# Mutations in an antibody Fv directed at a plant peptidase M1 protein

An isoleucine on a target helix, just after a histidine and a proline, lay at the centre of the modelled site, surrounded by the antibody's heavy-chain loops. The target was the peptidase M1 leukotriene A4 hydrolase/aminopeptidase C-terminal domain-containing protein from Mesangiospermae. All structures were computer models, and effects on binding were predicted from them rather than measured.

Target sequence: MQVTALDERYKLSESRDYEVKVAFLQLAIPTGCKCYFNEVEKCLKQVGRMKYLRPLYSSLAKCSSEEKMLAQRIFSEAQEFYHPIARSVAESILSKHS

Starting Fv: VH: QVQLVQSGAEVKKPGSSVKVSCKASGGSFGTSEISWVRQAPGQGLEWMGSIISEYDVINYAQKFQGRVTITADESTSTAYMELSSLRSEDTAVYYCARLDLDWSHHWGQGTLVTVSS VL: DIQMTQSPSSVSASVGDRVTITCRASQGVLKYLNWYQQKPGKAPKLLIYAADRLQSGVPSRFSGSGSGTDFTLTISSLQPEDFATYYCQQDLTRWTFGQGTKVEIK

Folding the sequences together gives this model.
Amino acid sequence: MQVTALDERYKLSESRDYEVKVAFLQLAIPTGCKCYFNEVEKCLKQVGRMKYLRPLYSSLAKCSSEEKMLAQRIFSEAQEFYHPIARSVAESILSKHS
Amino acid sequence: QVQLVQSGAEVKKPGSSVKVSCKASGGSFGTSEISWVRQAPGQGLEWMGSIISEYDVINYAQKFQGRVTITADESTSTAYMELSSLRSEDTAVYYCARLDLDWSHHWGQGTLVTVSS
Amino acid sequence: DIQMTQSPSSVSASVGDRVTITCRASQGVLKYLNWYQQKPGKAPKLLIYAADRLQSGVPSRFSGSGSGTDFTLTISSLQPEDFATYYCQQDLTRWTFGQGTKVEIK
């Protein structure tokens, strides 16, 4: 069964627990479902912790050109709010998969 | 109580290499950014490169690309900077600097490297 | 590489004076700009990070401002222990330092 069906049943993408939400979005990104792109962007702009930034940027960077372009745009818009270490790690991820 | 203790002063001949160590205590070493900065006598500060070892993020200043190698050993919480093909202009005090995720900054005591014939 | 240009290269001032040091980046660095103090024979000490945030343990007479390309360090009332060399440094990418500003007693 697809990730959208799992999300409809358990509301994982809407979880207030970022551990759950980020884990779900990590699984959703490789499926190519554009329906989660907005929620991924919200997470990357709302949280500054590398624990959450790293898995989401990594998942996007490993996907098609559309997901890579999304990651680059989100990074360019959000990077000024990140800790320098977190920014450096995110930049490295995007660079390695460009 | 983060501390950075660097290896001792060295005297080197032109054309040789030097490897300076920087041992960290306290905090989470692998998620820290360890930078190397040098200062020639009477001169300003010059960044050489950095490493974030847990994530394999390594960056070098363009001036030192090809001559500098920065590594880390997480088991000993020690970073290393090796500079090859030394010349007299490389005579400087070499510092390691550590930035942590909690925004704390720490500097080693400095290591004097003298390059002379 | 992003060049950082400090002004002035030196300033002669008296205790109690307001001292202002400027730093210009050749390209925008957002707020990724730090200020350091260095005394002879000592490692640099971080004063200001992220352009305008005061490092823990640094006296409140030090302040930073700016974003993008133009940044300022201000010492509101110079103290005897403030005679030192000051450096700006960008950490957006591959750190670069300004050439330094020496603050001397008049």
């Amino acid at each position: 069964m697809q990730v959208t069906a799992l999300d409809e049943r358990y509301k994982l993408s809407e979880s207030r627990d970022y551990e759950v939400k980020v884990a779900f979005l990590q699984l959703a990104i490789p499926t190519g479902c554009k329906c989660y792109f907005n929620e991924v962007e919200k997470c990357l702009k709302q949280v500054g912790r590398m624990k959450y930034l790293r898995p989401l940027y990594s998942s996007l960077a490993k996907c098609s050109s559309e997901e890579k372009m999304l990651a680059q745009r989100i990074f360019s818009e959000a990077q000024e709010f990140y800790h320098p270490i977190a920014r450096s790690v995110a930049e490295s991820i995007l660079s390695k998969h460009s | 109580q983060v501390q950075l203790v660097q290896s001792g002063a060295e005297v080197k001949k032109p054309g040789s290499s030097v490897k300076v160590s920087c041992k960290a205590s306290g905090g989470s070493f692998g998620t820290s950014e360890i930078s190397w900065v040098r200062q020639a006598p009477g001169q300003g500060l010059e960044w050489m490169g950095s490493i974030i070892s847990e994530y394999d993020v390594i960056n070098y200043a363009q001036k030192f690309q090809g001559r500098v190698t920065i590594t880390a050993d997480e088991s000993t919480s020690t970073a290393y900077m090796e500079l090859s093909s030394l010349r007299s202009e490389d005579t400087a005090v070499y510092y390691c600097a550590r930035l942590d995720l909690d925004w704390s900054h720490h500097w080693g005591q400095g290591t004097l490297v003298t390059v002379s014939s | 590489d992003i060049q950082m240009t400090q002004s002035p290269s030196s300033v002669s001032a008296s205790v109690g004076d307001r001292v202002t040091i400027t730093c210009r980046a050749s390209q925008g660095v957002l707020k990724y700009l730090n200020w350091y103090q260095q005394k002879p024979g000592k490692a640099p000490k971080l004063l200001i990070y992220a352009a305008d945030r005061l490092q823990s343990g640094v006296p409140s007479r030090f302040s930073g401002s700016g974003s993008g390309t133009d940044f300022t360090l201000t010492i509101s009332s110079l103290q005897p222990e403030d005679f030192a060399t000051y450096y700006c440094q960008q950490d957006l990418t591959r750190w670069t330092f300004g050439q330094g500003t020496k603050v001397e007693i008049k």

Binder residues carry the prefix H: (heavy chain) or L: (light chain), and target residues carry none. Numbering is sequential along each chain, not by an antibody scheme. Each candidate was made from and compared with the reference, the best design up to that point.

(1) Following H:Ile52Gly and H:Leu99Lys, the target was predicted to be bound far worse than by the starting reference. H:Ile52 in CDR-H2 had rested against Ile85, and H:Leu99 in CDR-H3 against His83, Pro84 and Ile85. No reliable pose emerged. Removing one hydrophobic side chain and putting a charge on the other probably spoiled the nonpolar surroundings of Ile85.

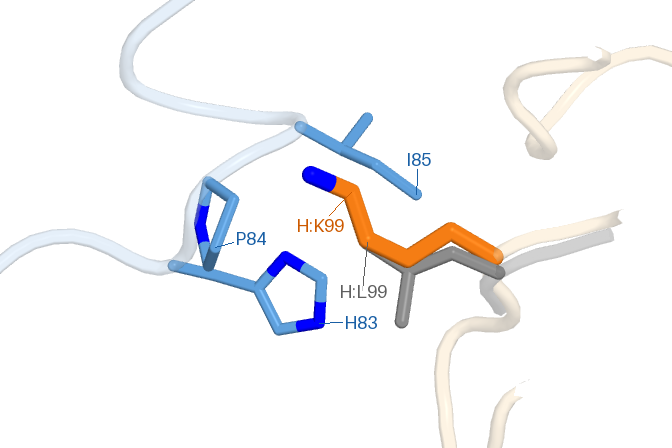
H:Leu99Lys overlaid on the earlier pose, with the old side chain gray, the new one orange, and target residues His83, Pro84 and Ile85 blue. Each close-up shows one of several predicted models, with close polar atoms joined by dashes; the text goes by what most predictions agree on, which may be fewer bonds.

(2) In the H:Ser32Asn, L:Tyr32Leu variant, the binder's computed hold was far weaker. H:Ser32 in CDR-H1 had only grazed Ile85, whereas L:Tyr32 in CDR-L1 had hydrogen-bonded to the backbone of Gln79 and Tyr82 and lain against Glu80, Pro84 and Arg87. The candidate could not be placed with confidence. Leucine's side chain cannot form those bonds, making it the likelier cause.

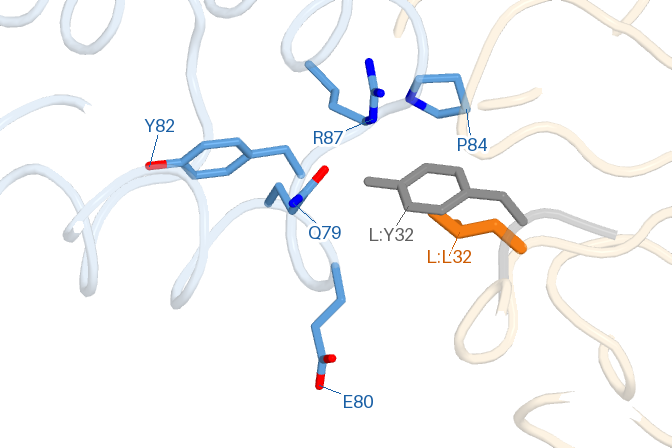
L:Tyr32Leu overlaid on the earlier pose, with Gln79, Glu80, Tyr82, Pro84 and Arg87.

(3) Introduced together, H:Leu99Phe and L:Leu30Met were about neutral for predicted binding and were not retained. The phenylalanine covered His83, Pro84 and Ile85 as leucine had, and the methionine in CDR-L1 stayed against Gln79 and Glu80. Both positions appeared to accept another hydrophobic residue.

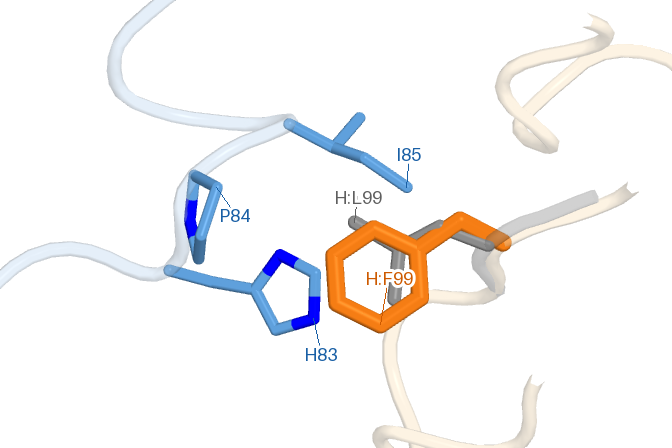
H:Leu99Phe beside His83, Pro84 and Ile85.

(4) After H:Trp103Asn and L:Tyr32Thr, the target was expected to be bound far less well. The indole of H:Trp103 in CDR-H3 had contacted His83 and Pro84, and L:Tyr32 had also reached Pro84. Modelling gave no dependable arrangement, and the short polar replacements presumably could not fill the space left by the rings.

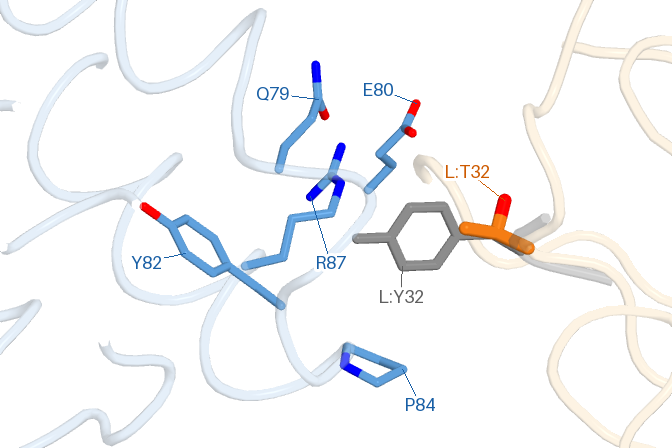
L:Tyr32Thr superimposed on the earlier pose, with Gln79, Glu80, Tyr82, Pro84 and Arg87.

(5) With L:Lys31Arg and L:Thr93Gly, the modelled hold on the target was stronger, and this candidate became the reference. Neither lysine nor arginine at L:31 in CDR-L1 made a persistent target contact, and the glycine in CDR-L3 gave up threonine's marginal touch on Arg87. The contacts did not explain the gain.

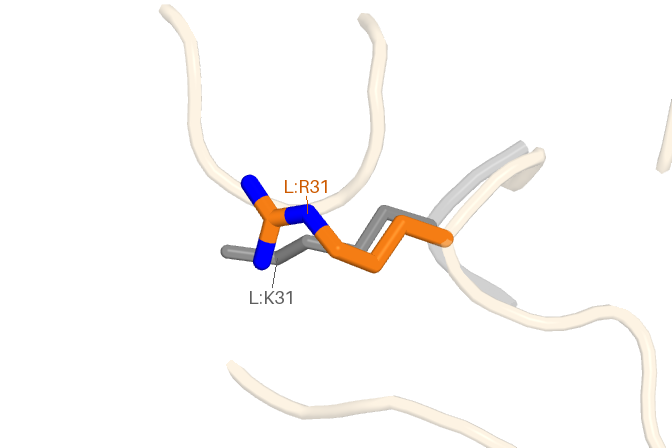
L:Lys31Arg, with no target residue near enough to be drawn.

(6) The pair H:Leu99Asp and H:Asp100Pro was a large setback for predicted binding. In the reference, H:Leu99 covered His83, Pro84 and Ile85, while the backbone of H:Asp100 hydrogen-bonded to His83. The new pose was uncertain. A carboxylate would be costly to bury on this patch, and proline, which restricts the backbone and lacks an amide hydrogen, may have distorted CDR-H3.

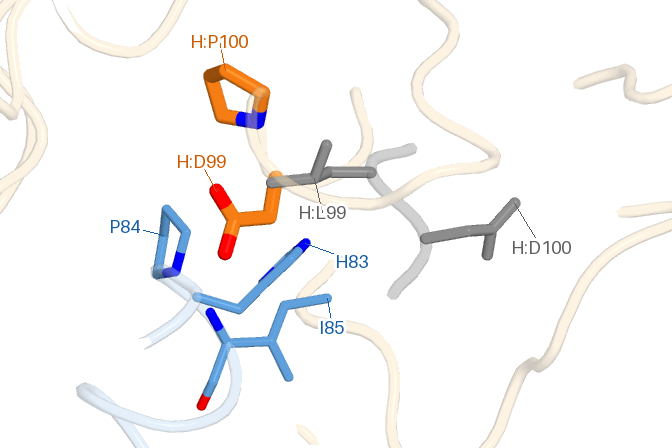
H:Leu99Asp and H:Asp100Pro overlaid on the earlier pose, with His83, Pro84 and Ile85.

(7) Following H:Tyr55His and H:Leu99Gly, computed binding fell far below that of the reference. H:Tyr55 in CDR-H2 had spanned Met50, Arg54 and Val89. Histidine is smaller and more polar, and glycine left no side chain to cover His83, Pro84 and Ile85. No trustworthy pose was obtained, but lost nonpolar packing was a plausible cause.

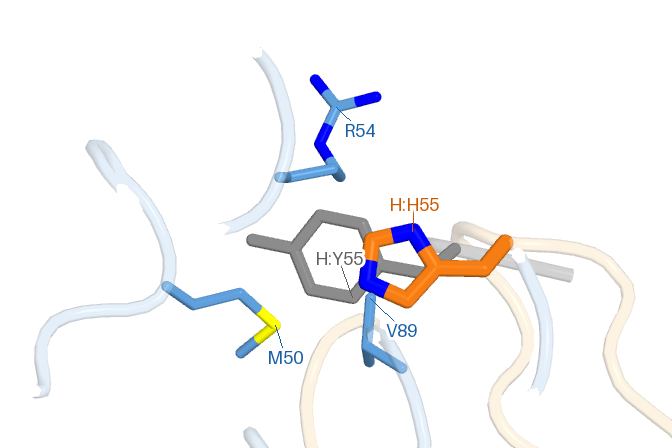
H:Tyr55His superimposed on the earlier pose, with Met50, Arg54 and Val89.

(8) In the H:Leu99Tyr, H:Trp103Leu variant, the predicted hold was much weaker. Both original residues had pressed on His83 and Pro84, and the candidate found no convincing placement. Since phenylalanine had been tolerated at H:99, ring size alone was an unlikely explanation. The added hydroxyl, the missing indole, or both may have been responsible.

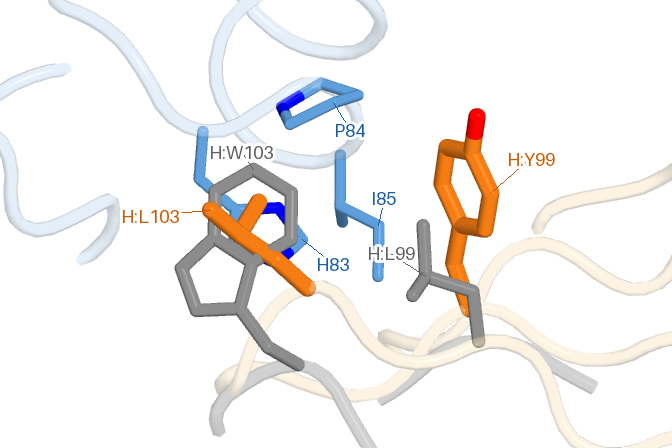
H:Leu99Tyr and H:Trp103Leu overlaid on the earlier pose, with His83, Pro84 and Ile85.

(9) Introduced into the reference, H:Glu33Arg and L:Tyr32His improved predicted binding, and both were carried forward. H:33 in CDR-H1 stayed against Ile85 despite the charge reversal. The histidine kept tyrosine's hydrogen bond to the Gln79 backbone and bonded to the backbone of Glu80 instead of Tyr82. It still lay against Glu80 and Arg87, though no longer against Gln79 or Pro84, and L:Arg31 now reached Glu80. The smaller ring may have let CDR-L1 settle closer, but neither mutation was tested alone.

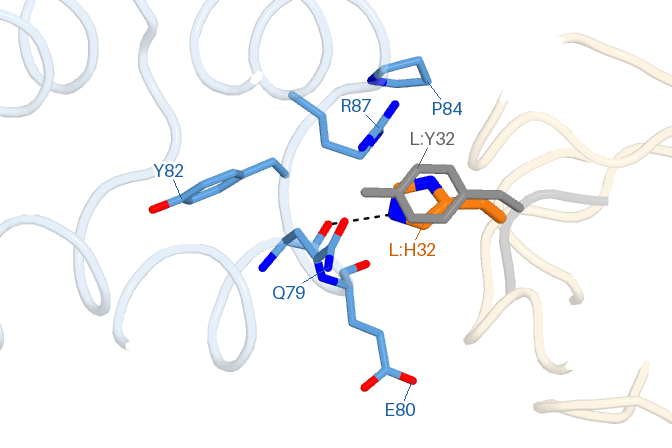
L:Tyr32His among Gln79, Glu80, Tyr82, Pro84 and Arg87.

(10) After H:Ile52Ser and H:Val57His, the target was expected to be bound worse than by the new reference. H:52 lost its contact with Ile85, and the binder adopted a different pose. H:57, also in CDR-H2, left Val89 and Ser92 for Lys45, Ala78 and Phe81, hydrogen-bonding to the Lys45 backbone. The aliphatic pair had probably helped to fix the loop on its helix.

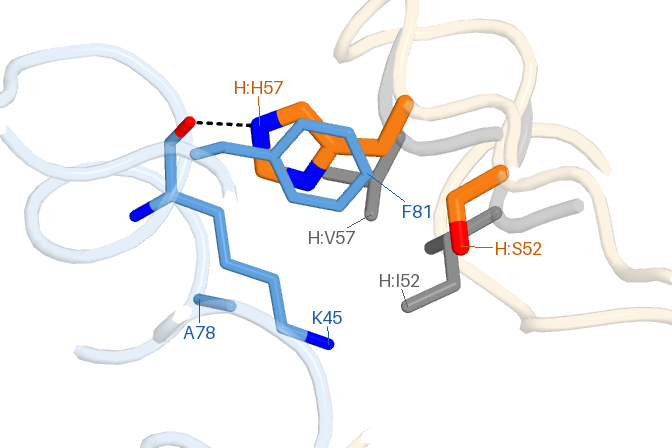
H:Val57His and H:Ile52Ser with Lys45, Ala78 and Phe81, the old binder overlaid on the new pose.

(11) With H:Tyr55Glu and H:Leu101Trp, the binder's modelled hold was weaker. The glutamate formed a salt bridge with Arg54 and kept Val89 but lost Met50. In CDR-H3, the tryptophan preserved leucine's contacts with Met50 and Ile85 and its backbone hydrogen bond to His83, adding packing against His83 and Ala86. However, L:His32 lost its Glu80 backbone bond and its Arg87 contact, and L:Asp91 left Pro84. These losses may have outweighed the local gains.

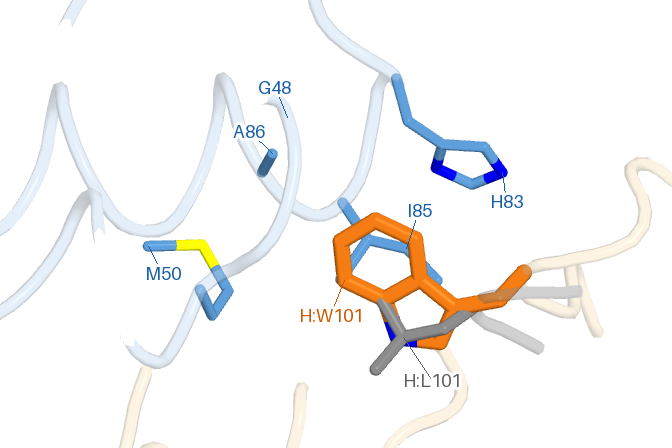
H:Leu101Trp near Gly48, Met50, His83, Ile85 and Ala86.

(12) Together, H:Leu99Phe and H:Leu101Ser were a major setback for computed binding. The serine kept the backbone bond to His83 but gave up Met50 and Ile85, and the phenylalanine now merely brushed Ile85. H:Arg33 gained a hydrogen bond to Ser88, while CDR-L1 lost contacts with Glu80 and Arg87. Candidate 3 pointed suspicion toward the serine, although phenylalanine had been tolerated there in a different background.

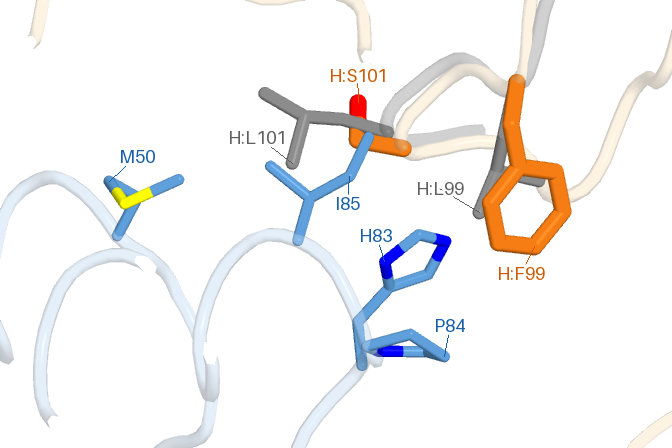
H:Leu101Ser and H:Leu99Phe with Met50, His83, Pro84 and Ile85.

(13) Following H:Arg33Trp and H:Tyr55Gln, the target was predicted to be bound far worse. The tryptophan touched Pro84 as well as Ile85, and the glutamine kept tyrosine's partners while adding a hydrogen bond to Arg54. Only the contact of L:Asp91 with Pro84 disappeared, so the contacts did not readily account for so large a drop.

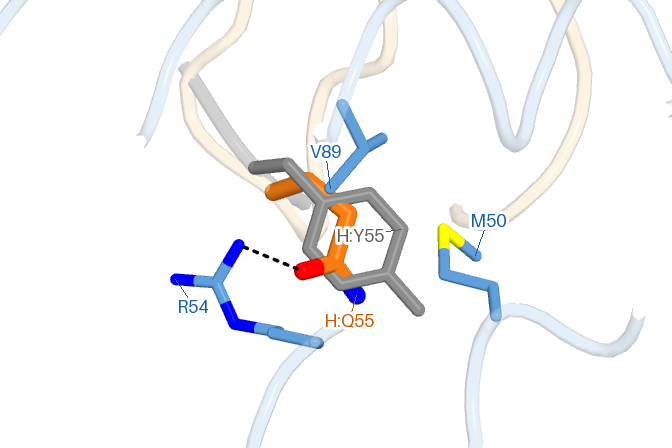
H:Tyr55Gln beside Met50, Arg54 and Val89.

(14) In the H:Tyr55Glu, H:Val57Phe variant, the expected hold was far weaker. The glutamate again paired with Arg54, this time retaining both Met50 and Val89. The phenylalanine kept Ser92 but exchanged Val89 for Ser88. L:His32 lost its Glu80 backbone bond and L:Asp91 its Pro84 contact, suggesting that changes in CDR-H2 had disturbed the seating of the light chain.

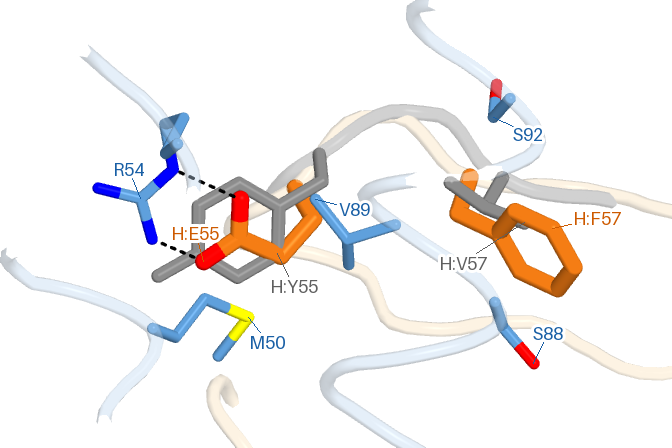
H:Tyr55Glu and H:Val57Phe with Met50, Arg54, Ser88, Val89 and Ser92.

(15) Introduced into this binder, H:Trp103Tyr and L:Leu92Ile were roughly neutral for predicted binding, and the reference stood. Tyrosine took over the indole's contacts with His83 and Pro84, so a smaller aromatic ring apparently sufficed. In CDR-L3, the isoleucine no longer leaned on Arg87 but preserved the backbone hydrogen bond to it.

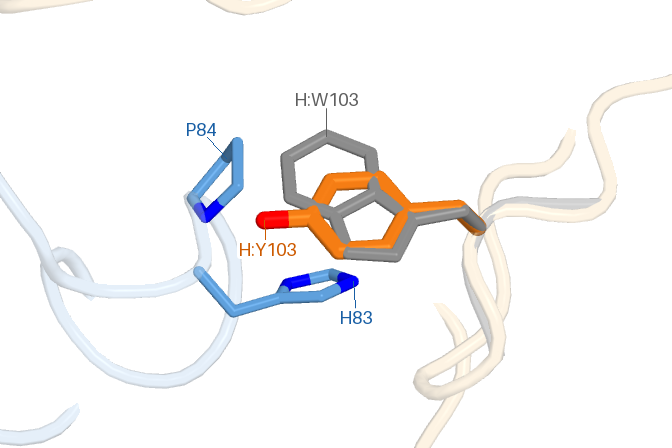
H:Trp103Tyr next to His83 and Pro84.

(16) After H:Arg33Glu and H:Leu101Tyr, modelled binding was worse than that of the reference. The restored glutamate still contacted Ile85. The tyrosine kept the backbone bond to His83, bonded to the Gly48 backbone and lay against His83, Ile85 and Ala86, but lost Met50. L:His32 also parted from Arg87, as in candidate 11. A bulky H:101 may have shifted the binder, though its effect could not be separated from the reversion.

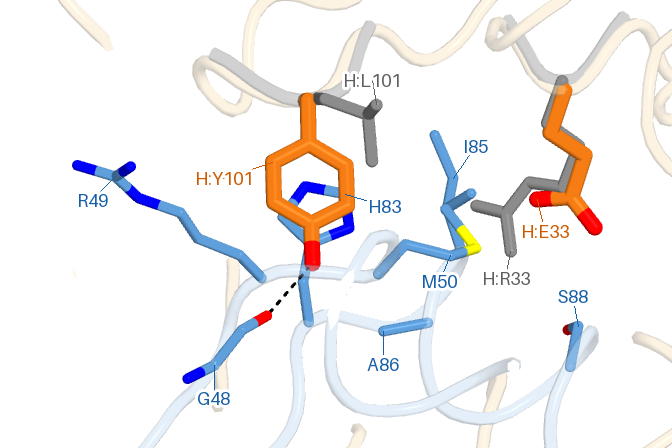
H:Leu101Tyr and H:Arg33Glu with target residues including Gly48, Met50, His83, Ile85 and Ala86.

(17) With H:Tyr55Ala and H:Val57Glu, the computed hold was much weaker. The alanine reached only Val89, and the glutamate left Val89 to lie against Ser88 and Ser92, hydrogen-bonding to Ser88. H:Ile52 came away from Ile85 and L:Asp91 from Pro84, and L:His32 lost its Glu80 backbone bond. The new polar contact seemed a poor substitute for hydrophobic coverage.

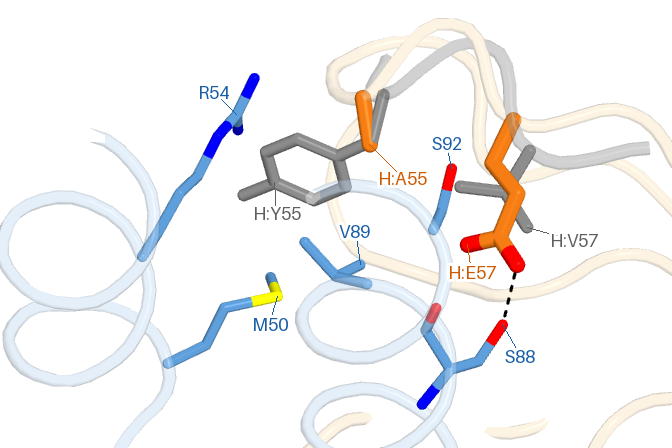
H:Val57Glu and H:Tyr55Ala with Met50, Arg54, Ser88, Val89 and Ser92.

(18) The combination of H:Ser32Thr and H:Tyr55Phe was essentially neutral for predicted binding and was not kept. Threonine, like serine, only skimmed Ile85, and phenylalanine reproduced the packing against Met50, Arg54 and Val89. The ring at H:55 therefore appeared to matter more than its hydroxyl.

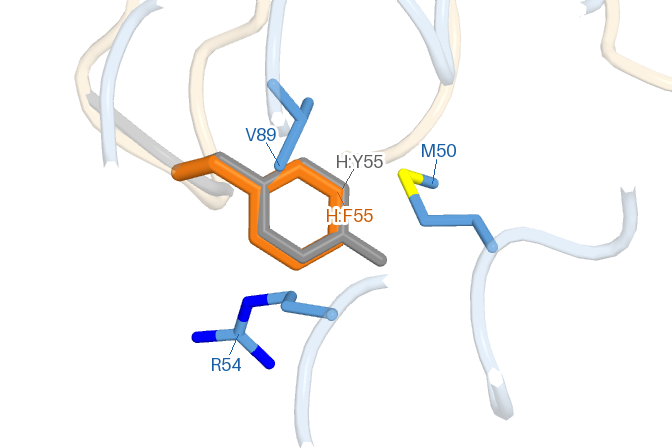
H:Tyr55Phe beside Met50, Arg54 and Val89.

The best design overall was candidate 9, which carried H:Glu33Arg, L:Lys31Arg, L:Tyr32His and L:Thr93Gly. It was predicted to bind far better than the starting Fv, and its interface was modelled with moderate confidence.

Final Fv: VH: QVQLVQSGAEVKKPGSSVKVSCKASGGSFGTSRISWVRQAPGQGLEWMGSIISEYDVINYAQKFQGRVTITADESTSTAYMELSSLRSEDTAVYYCARLDLDWSHHWGQGTLVTVSS VL: DIQMTQSPSSVSASVGDRVTITCRASQGVLRHLNWYQQKPGKAPKLLIYAADRLQSGVPSRFSGSGSGTDFTLTISSLQPEDFATYYCQQDLGRWTFGQGTKVEIK

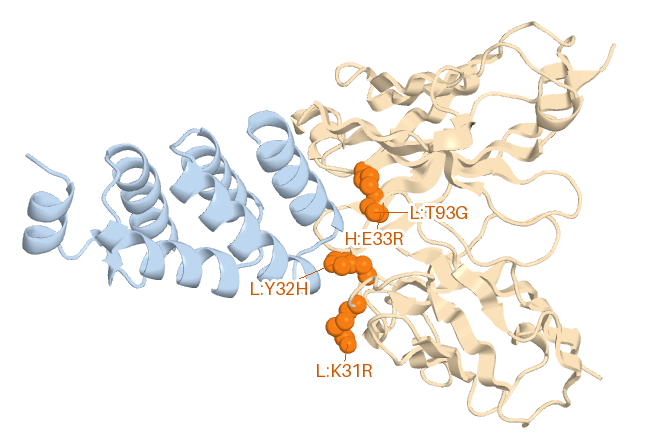
The whole final complex, with the target pale blue, the binder pale orange and the side chains that differ from the start as orange spheres.

Because mutations came in pairs, preferences at single positions remained inferences. The predictions favored a largely hydrophobic enclosure around His83, Pro84 and Ile85: isoleucine at H:52, leucine at H:99 (or phenylalanine, in one background), leucine at H:101, and tryptophan or tyrosine at H:103. Backbone hydrogen bonds from H:100 and H:101 to His83 completed this core. Beside it, they favored tyrosine or phenylalanine at H:55 across Met50, Arg54 and Val89, and a compact valine at H:57.

At the polar edge, the preferred design had histidine at L:32 bonding to the Gln79 and Glu80 backbone, arginine at L:31 against Glu80, L:Asp91 against Pro84, and the L:92 backbone bonding to Arg87. Arginine at H:33 and glycine at L:93 accompanied the gains, with their own contributions unresolved. The predictions disfavored pairs that put charged, polar or very small residues in place of the hydrophobic core, enlarged H:57 or H:101, or removed the ring at L:32. New salt bridges and hydrogen bonds did not rescue candidates that lost packing elsewhere.